# Tuning a minibinder against a Chloroflexota NUDIX hydrolase

The target, a NUDIX hydrolase from Chloroflexota (possibly one domain of it): MSKRARREVWAAGGVVYRRVDGRIEVVLVARTDEGLWALPKGKPHAGESVEETALREVAEETGLDVAIDTMNGEARRIGSISYRYGGSPDGIPRVRKEVHHFLMHALGGDIAHHDAEHDLVGWYDIHEAAKRMTYSNERSIVERAGALIADGVAAP

The starting design, a 64-residue minibinder: MTPKERAMAKMKELMDQFAATDSEEEKARLFEQMVEVVDPVGDESFYDSANEYMAEVKAKKAAQ

Predicted complex (target, then binder):
Amino acid sequence: MSKRARREVWAAGGVVYRRVDGRIEVVLVARTDEGLWALPKGKPHAGESVEETALREVAEETGLDVAIDTMNGEARRIGSISYRYGGSPDGIPRVRKEVHHFLMHALGGDIAHHDAEHDLVGWYDIHEAAKRMTYSNERSIVERAGALIADGVAAP
Amino acid sequence: MTPKERAMAKMKELMDQFAATDSEEEKARLFEQMVEVVDPVGDESFYDSANEYMAEVKAKKAAQ
Repeated sequence: MSKRARREVWAAGGVVYRRVDGRIEVVLVARTDEGLWALPKGKPHAGESVEETALREVAEETGLDVAIDTMNGEARRIGSISYRYGGSPDGIPRVRKEVHHFLMHALGGDIAHHDAEHDLVGWYDIHEAAKRMTYSNERSIVERAGALIADGVAAP
Repeated sequence: MTPKERAMAKMKELMDQFAATDSEEEKARLFEQMVEVVDPVGDESFYDSANEYMAEVKAKKAAQ
């Protein structure tokens, strides 16, 4: 193994929501041939902050023009999830992976203009979105987003 | 097969290959593939299972 950089990896993305007829909808991305339903997220470019990575990856993957919601001048972070695998006894480097998720709203754009990373991007009722999520920790992020939205988060 | 099951099968295959080679170049290549396999995975139990399998591979190798 040539470098230690693989010990700390991170990604950023978010939950883009809107209100429709008293319901909350959120954006999911999918690779339907694999049965993969996920939140938009991706890896940083050199020099990007966590917020910059989240905004860029969500915009690219969804086709939307997005902004991170704020509260008291601070970015509204839903949470982050850390995962660990590997270890020194067998020679596989230990890896810590962290994924940061922000609450976001759309300023414009069109989900039909999403990139090729996923073959489907769509708005889903938040409860339906949670049921569709392939991975449980992303489902938990959607559930947390719902709680934050219900507590009266104002979209700027 | 679910995406999680496919990812776990691929992860186990990579770990077996990693343990089977003495080539540092091949180990580095396999490690990069492991990083890519787990990239979309957001399920804690997956990582627990992967770590369990690594311990099994080590135990089998030590018994040789």

The site on the target combined strands carrying Tyr83, Tyr85 and Lys97, a loop running from Gly86 through Ile92 and Pro93, and a patch from Thr134 to Glu138. The binder covered it with three helices and the loop joining helices 2 and 3. All structures and outcomes described here were computed, so they are plausible predictions that no experiment has checked.

Each trial mutated the template, meaning the best design so far, and was compared with it. Residues belong to the binder unless identified as the target's.

## The helical face and its connecting loop

Trial 1 combined F18S and E44L. Phe18, in helix 1, rested against the target's Met1, Gly91 and Ile92, while Glu44, in helix 3, only grazed the target's Tyr83 and Asn137. The variant was expected to be a weaker binder. It had no reliable placement on the target, so new contacts could not be read, but serine probably left the hydrophobic Ile92 less well covered.

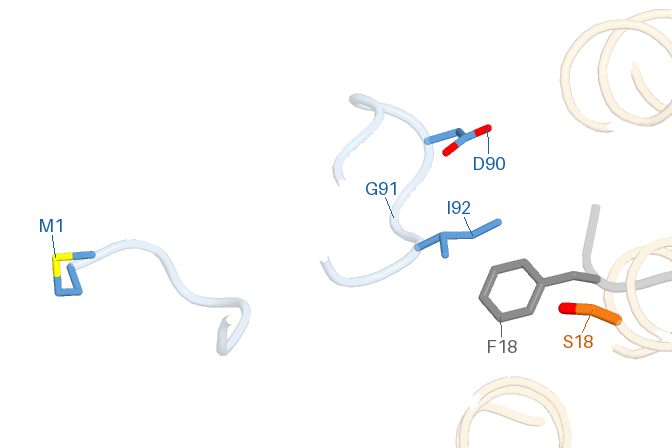
F18S beside the target's Met1, Gly91 and Ile92, with the old side chain gray, the new one orange and target residues blue. These views use one predicted model apiece and draw its polar contacts as dashes; a bond that most other predictions lack is treated as absent in the text.

Trial 2 made K27R and N51Y. Lys27, in helix 2, brushed the target's Met1. Asn51, in helix 3, hydrogen-bonded to the target backbone at Arg84 and Gly86 and lay against the intervening Tyr85. The pair was predicted to destabilize the complex, and the binding geometry became uncertain. A bulky ring may have been unable to reproduce the small amide's backbone bonds.

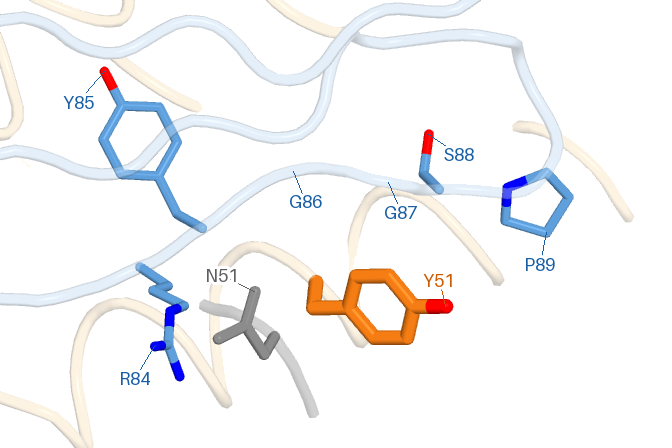
N51Y with the target's Arg84, Tyr85 and Gly86.

In trial 3, P40Y changed a loop proline lying loosely near the target's Leu36, Lys41, Lys97 and Tyr135. Y47M replaced a helix 3 tyrosine that packed against the target's Tyr83 and Tyr85 and hydrogen-bonded to its Lys97. Weaker binding was predicted, with no dependable arrangement. Losing either proline's rigidity or tyrosine's ring and hydroxyl could have been responsible.

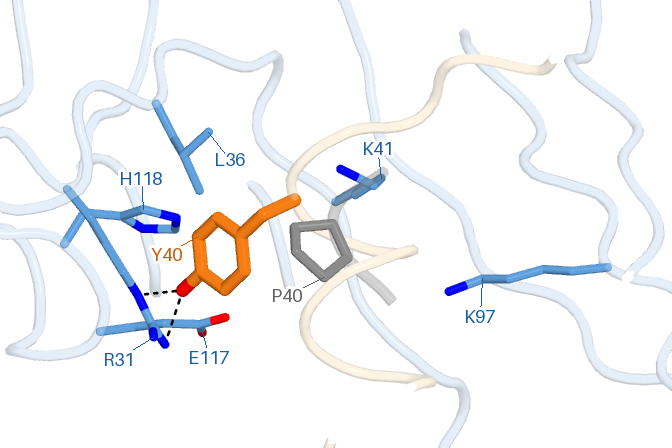
P40Y among the target's Leu36, Lys41 and Lys97.

Trial 4 placed A28F and D39Q in helix 2. Ala28 scarcely reached the target's Met1, and Asp39 used its backbone to hydrogen-bond to the target's Lys97. This design was expected to bind more weakly and could not be positioned with confidence. Removing a negative charge near a target lysine was one plausible cost.

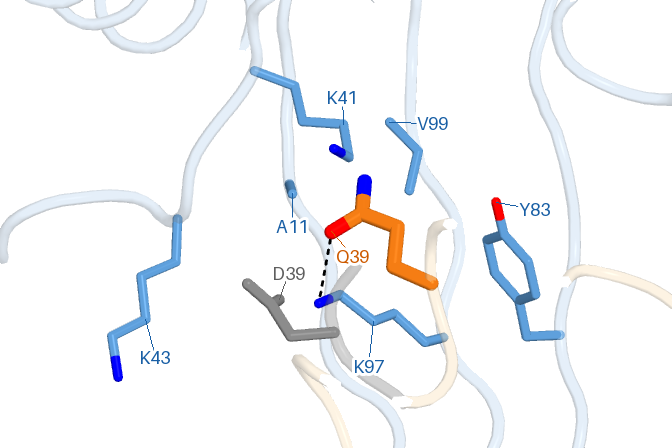
D39Q near the target's Lys41, Lys43 and Lys97.

Trial 5 tested E24R and E32I in the same helix. Glu24 hydrogen-bonded to the backbone of the target's Met1, whereas Glu32 had no consistent partner. The mutations were predicted to destabilize the complex. No clear binding mode emerged, though a more positive binder may have suited this lysine- and arginine-bearing surface poorly.

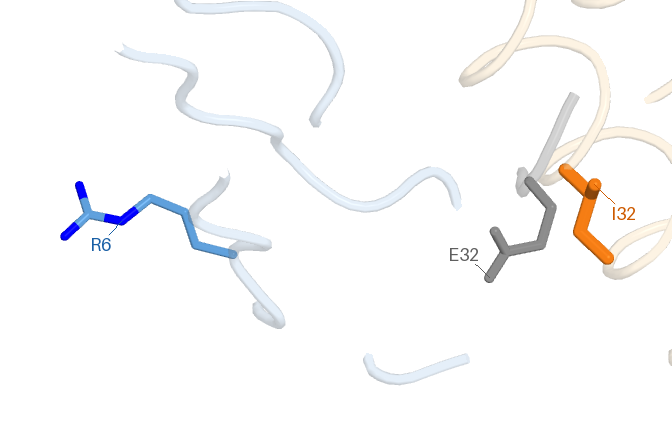
E32I and the target's Arg6.

Trial 6 paired F31R with D43I. Phe31, in helix 2, nestled against the target's Met1, Ile92, Pro93 and Val95, and the loop residue Asp43 touched the target's Tyr135. The prediction was a weaker binder of uncertain placement, so the starting design remained the template. Charged arginine was probably a poor match for the nonpolar patch beneath Phe31.

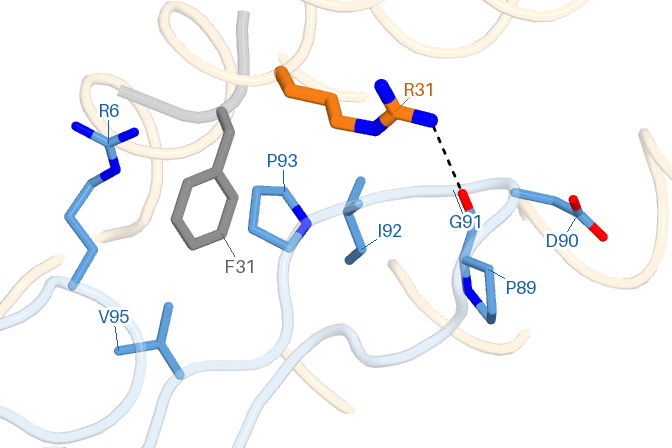
F31R facing the target's Ile92, Pro93 and Val95.

## Helix 3 along the target's tyrosines

Trial 7 introduced E44S and K58M, far apart on helix 3. Glu44 made only glancing contact with the target's Tyr83 and Asn137, as Lys58 did with the target's Pro89. The pair was predicted to stabilize the complex greatly, and both mutations entered the template.

Ser44 hydrogen-bonded to the target's Asn137 through both backbone and side chain, and neighboring Asp43 gained a bond to the target's Ser136. Met58 settled against the target's Asp90 and Gly91. A short polar residue probably allowed a closer approach at one end while a flexible, uncharged one covered the target loop at the other, but their contributions were not separated.

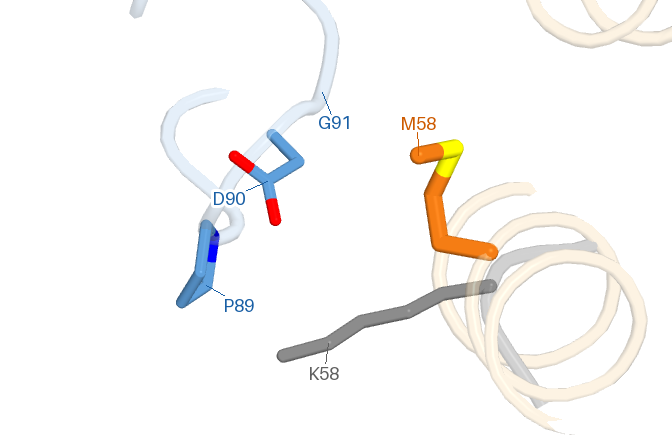
K58M beside the target's Pro89, Asp90 and Gly91.

Trial 8 made Y47V alone, replacing the tyrosine that met the target's Tyr83, Tyr85 and Lys97. The result was expected to be a far weaker binder, and its position on the target was unresolved. Valine likely could not span both target rings, and it had no hydroxyl to offer the lysine.

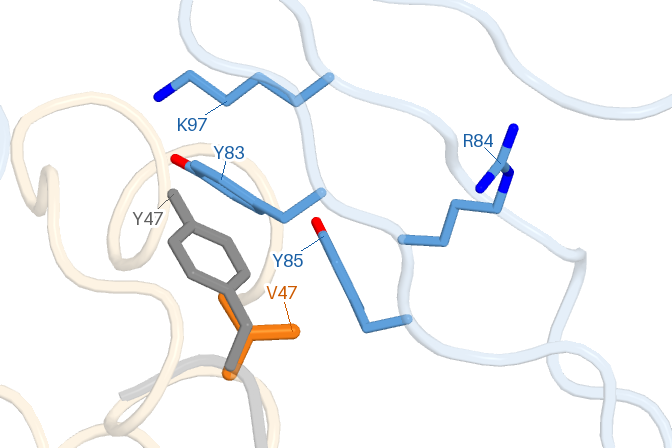
Y47V with the target's Tyr83, Tyr85 and Lys97.

Trial 9 put Y47Q at that same aromatic contact and added S44E, reverting the serine bonded to the target's Asn137. A large destabilization was predicted, without a trustworthy structure. Glutamine presumably lacked the ring's broad packing surface, and glutamate may have been too long to replace serine.

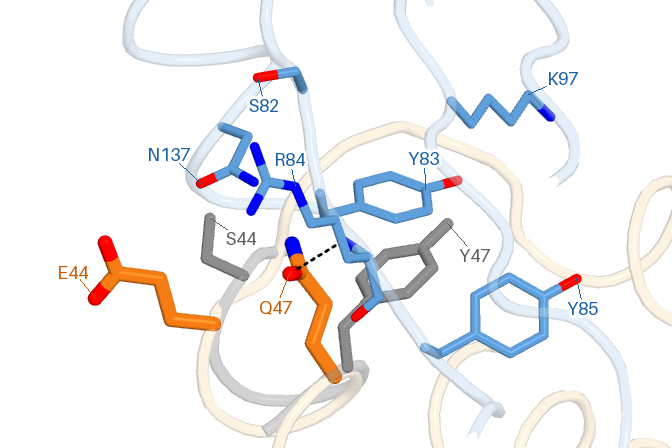
Y47Q and S44E with the target's Tyr83, Tyr85, Lys97 and Asn137.

## The target's Ile92 loop and neighboring surfaces

Trial 10 brought together F18Y and M34I. Phe18 contacted the target's Met1, Gly91 and Ile92, and Met34, in helix 2, shared that isoleucine. Expected to be a much stronger binder, this variant became the template.

Tyr18 kept the packing against the target's Gly91 and Ile92 and added a hydrogen bond to the glycine's backbone, while Ile34 still met the isoleucine. Asp39 gained a salt bridge to the target's Lys97, although Pro3, Met11 and Glu24 lost contacts with the target's Gly35, Tyr85 and Met1, respectively. The new hydroxyl may have anchored the target loop, but Ile34 could also have improved the fit.

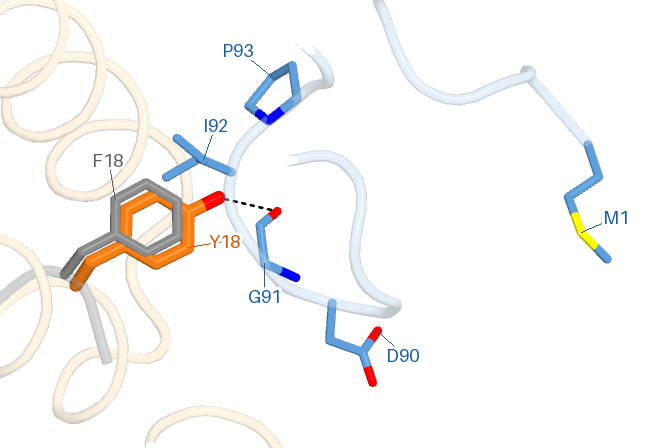
F18Y beside the target's Gly91, Ile92 and Pro93.

Trial 11 tried E32L and M54F. Glu32 by now formed a salt bridge with the target's Arg7, and Met54, in helix 3, leaned on the target's Ile92. Together they were predicted to destabilize the complex severely, leaving no convincing arrangement. Leucine could not keep the charge pair, and a rigid phenyl ring may have crowded the target loop.

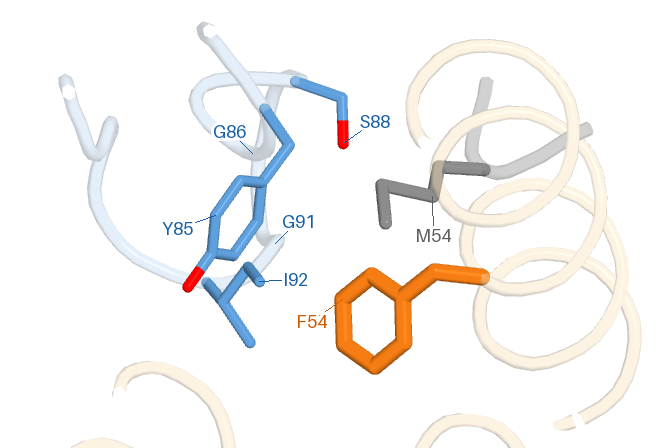
M54F near the target's Tyr85, Gly86 and Ile92.

In trial 12, V38Y and V41I enlarged two valines: Val38, in helix 2, against the target's Tyr85, and Val41, in the loop, against its Tyr135. Much weaker binding was expected. The binder shifted, putting Tyr38 on the target's Tyr135 and Ile41 on its Ile81 and Tyr83. Glu36 gained a salt bridge to the target's Lys43, but Asp39 lost its backbone bond to the target's Lys97, and Met15 left the target's Ile92. The added bulk apparently did not fit the original arrangement.

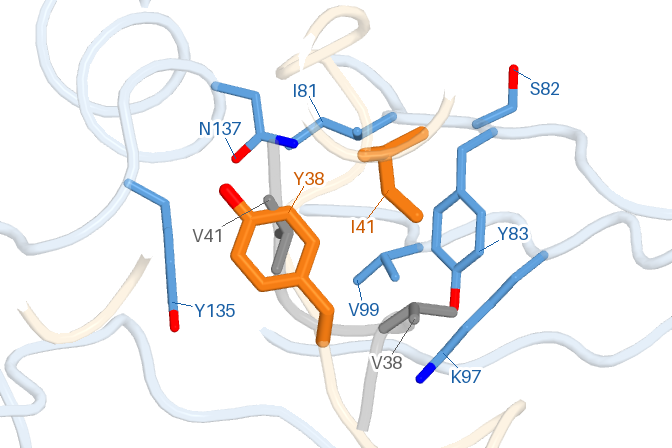
V41I and V38Y, with the old binder laid onto the new pose, near the target's Ile81, Tyr83 and Tyr135.

Trial 13 combined P3A and Y47W. Pro3, in helix 1, touched the target's Leu36 and Thr134, and Tyr47 lay across the target's Tyr83 and Tyr85. The design was predicted to be a far weaker binder. Ala3 only skimmed the target's Glu34 and Tyr135. Trp47 kept both aromatic partners, but Ser44 lost a hydrogen bond to the target's Asn137. Either lost proline packing or displacement by the larger ring could explain the result.

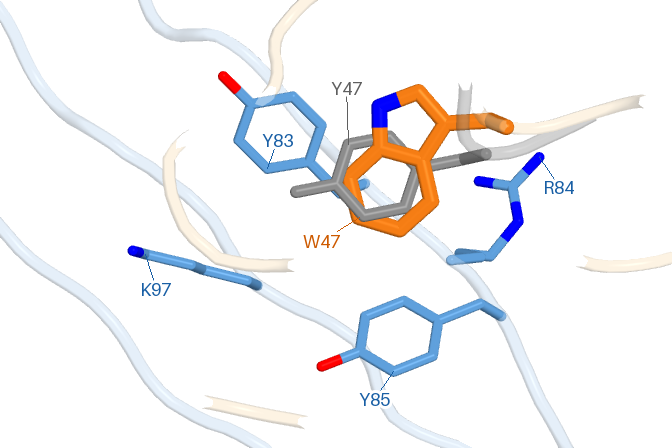
Y47W against the target's Tyr83 and Tyr85.

Trial 14 tested M58H, where methionine covered the target's Asp90 and Gly91. Predicted stability was essentially unchanged, and the template kept Met58. His58 lay against the target's Pro89 and hydrogen-bonded to its backbone. Meanwhile, the target's Lys97 gained a bond with Tyr47 and lost its salt bridge with Asp39. These exchanges seemingly balanced out.

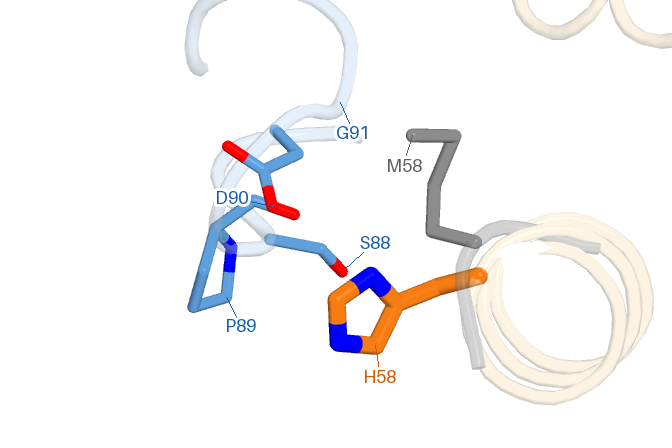
M58H alongside the target's Pro89, Asp90 and Gly91.

## The binder loop and the flanking helices

Trial 15 made I34E and D43L. Ile34 pressed on the target's Ile92, while Asp43 touched the target's Tyr135 and hydrogen-bonded to its Ser136. The mutations were predicted to destabilize the complex greatly, and no reliable geometry remained. Each probably mismatched its surroundings, one putting charge against a hydrocarbon side chain and the other removing a hydrogen-bond acceptor.

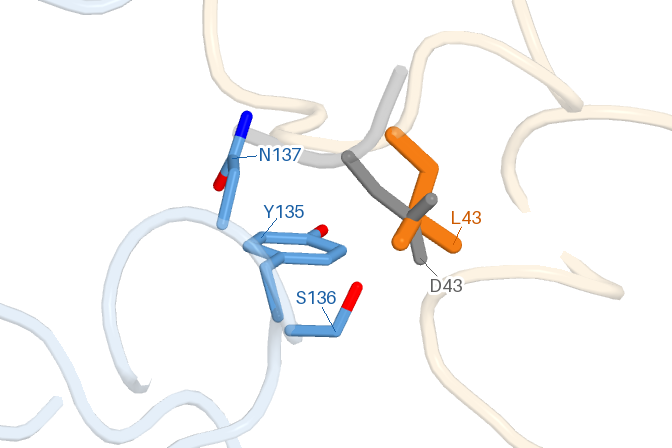
D43L with the target's Tyr135, Ser136 and Asn137.

Trial 16 introduced G42L at a loop glycine whose backbone hydrogen-bonded to that of the target's Asn137. The variant was expected to be a stronger binder and was carried forward as the template. Leu42 preserved the bond and reached the target's Lys41, Tyr83, Tyr135 and Glu138. Tyr47 and the backbone of Val41 also regained bonds to the target's Lys97. The side chain likely filled space that glycine had left empty and steadied the loop.

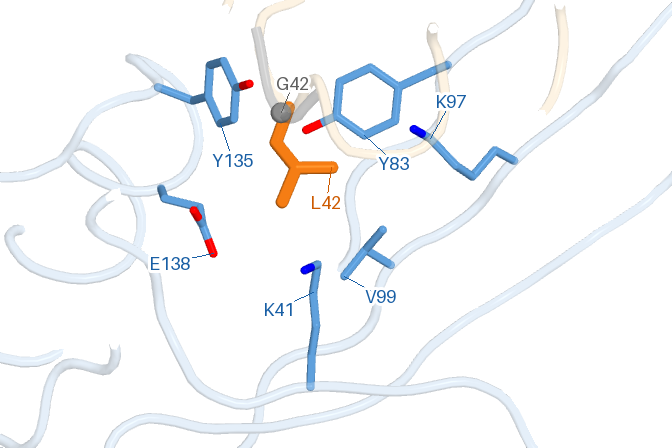
G42L among the target's Lys41, Tyr83, Tyr135 and Glu138.

Trial 17 changed the leucine in that pocket with L42Q, and the serine bonded to the target's Asn137 with S44D. Binding was expected to be about as strong, so the template stood. Gln42 retained leucine's contacts and added a backbone hydrogen bond to the target's Tyr83. Asp44 held the target's Asn137 through its side chain only. Barring compensation between them, this suggested that size mattered more than polarity at both positions.

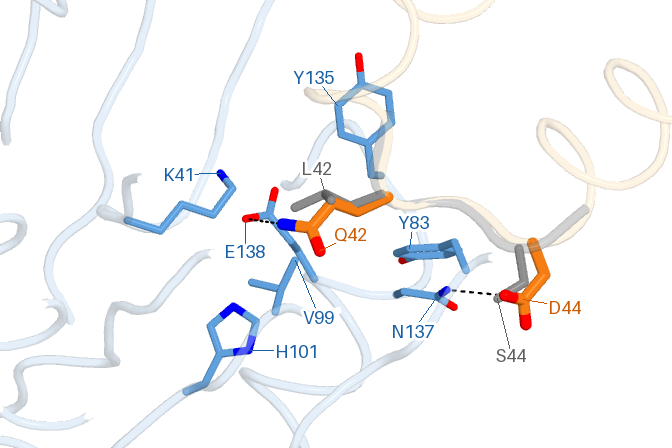
L42Q and S44D with the target's Tyr83, Tyr135, Asn137 and Glu138.

Trial 18 paired P3T with M58H. Pro3 sat against the target's Thr134, and Met58 against its Asp90 and Gly91. A much weaker binder was predicted. Thr3 hydrogen-bonded to the backbone of the target's Glu34 while Arg6 lost its own bond there, and His58 packed only against the target's Asp90. Because M58H alone had been neutral in an earlier template, losing proline was the likelier cause.

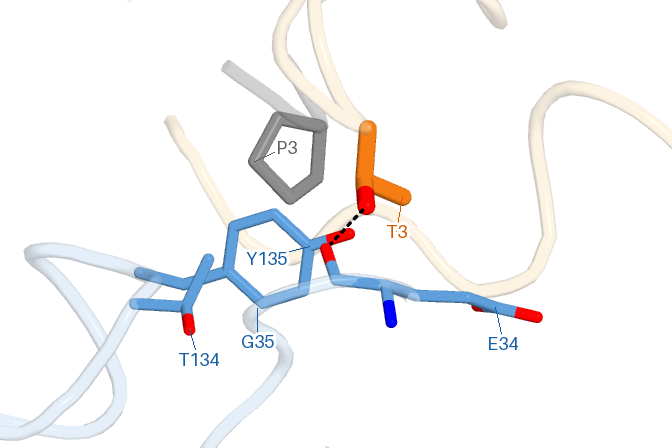
P3T near the target's Glu34, Gly35 and Thr134.

Trial 19 combined Y18V and V35Y. Tyr18 hydrogen-bonded to the target's Gly91 and covered its Ile92, whereas Val35, in helix 2, hardly reached the target's Arg7, Tyr85 and Val95. Little change in stability was predicted, and neither mutation was kept. Val18 retained the packing without the bond. Tyr35 spread over the target's Arg7, Val9 and Val95 and hydrogen-bonded to its Lys43. Met58 also reached the target's Ser88, while Val41 lost its bond to the target's Lys97. Gains at position 35 may have offset the losses.

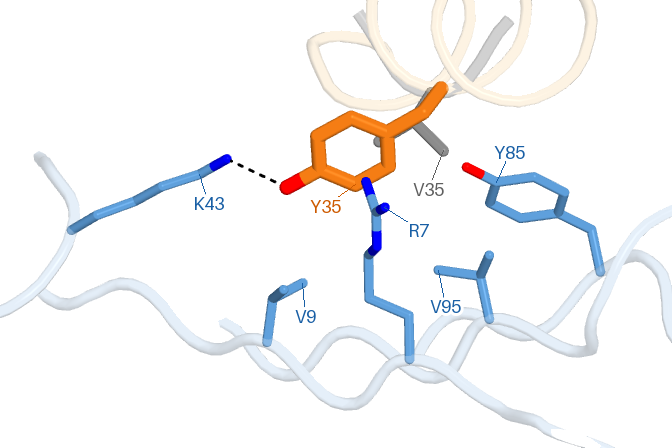
V35Y with the target's Arg7, Val9, Lys43 and Val95.

## The whole interface

The best design came from trial 16. It carried F18Y, M34I, G42L, E44S and K58M, had a confidently modelled interface, and was expected to be a far stronger binder than the start.

Its sequence: MTPKERAMAKMKELMDQYAATDSEEEKARLFEQIVEVVDPVLDSSFYDSANEYMAEVMAKKAAQ

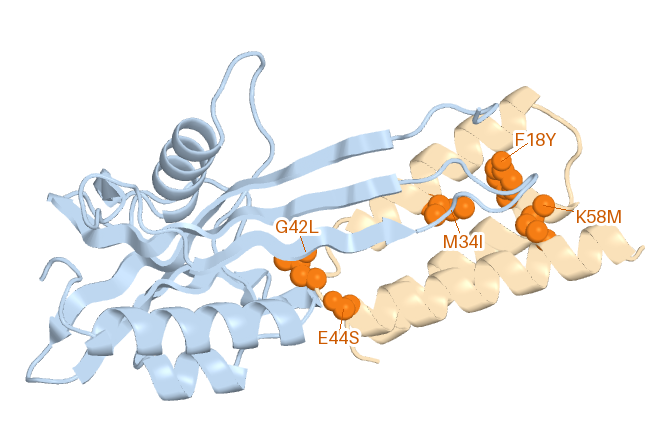
The final complex, with the target pale blue, the binder pale orange and side chains that differ from the start as orange spheres.

At the center, the predictions favored Tyr47 across the target's Tyr83 and Tyr85, with Asn51 bonding to the adjacent target backbone. In and beside the binder loop, they favored a space-filling leucine, or perhaps glutamine, at 42, a hydrogen-bonding aspartate at 43, and a short polar residue at 44 for the target's Asn137. Around the target's Ile92 loop, they favored nonpolar packing from Phe31, Ile34, Met54 and Met58, with Tyr18 adding a backbone hydrogen bond.

The predictions argued against replacing Tyr47 and, less certainly because the mutations came in pairs, against replacing Pro3, enlarging Val38 and Val41 together, adding rings at 51 or 54, putting charge at 31 or 34, or removing the acids at 32, 39 and 43. Overall, they favored preserving the aromatic center and filling the loose contacts around it with side chains sized to the available space.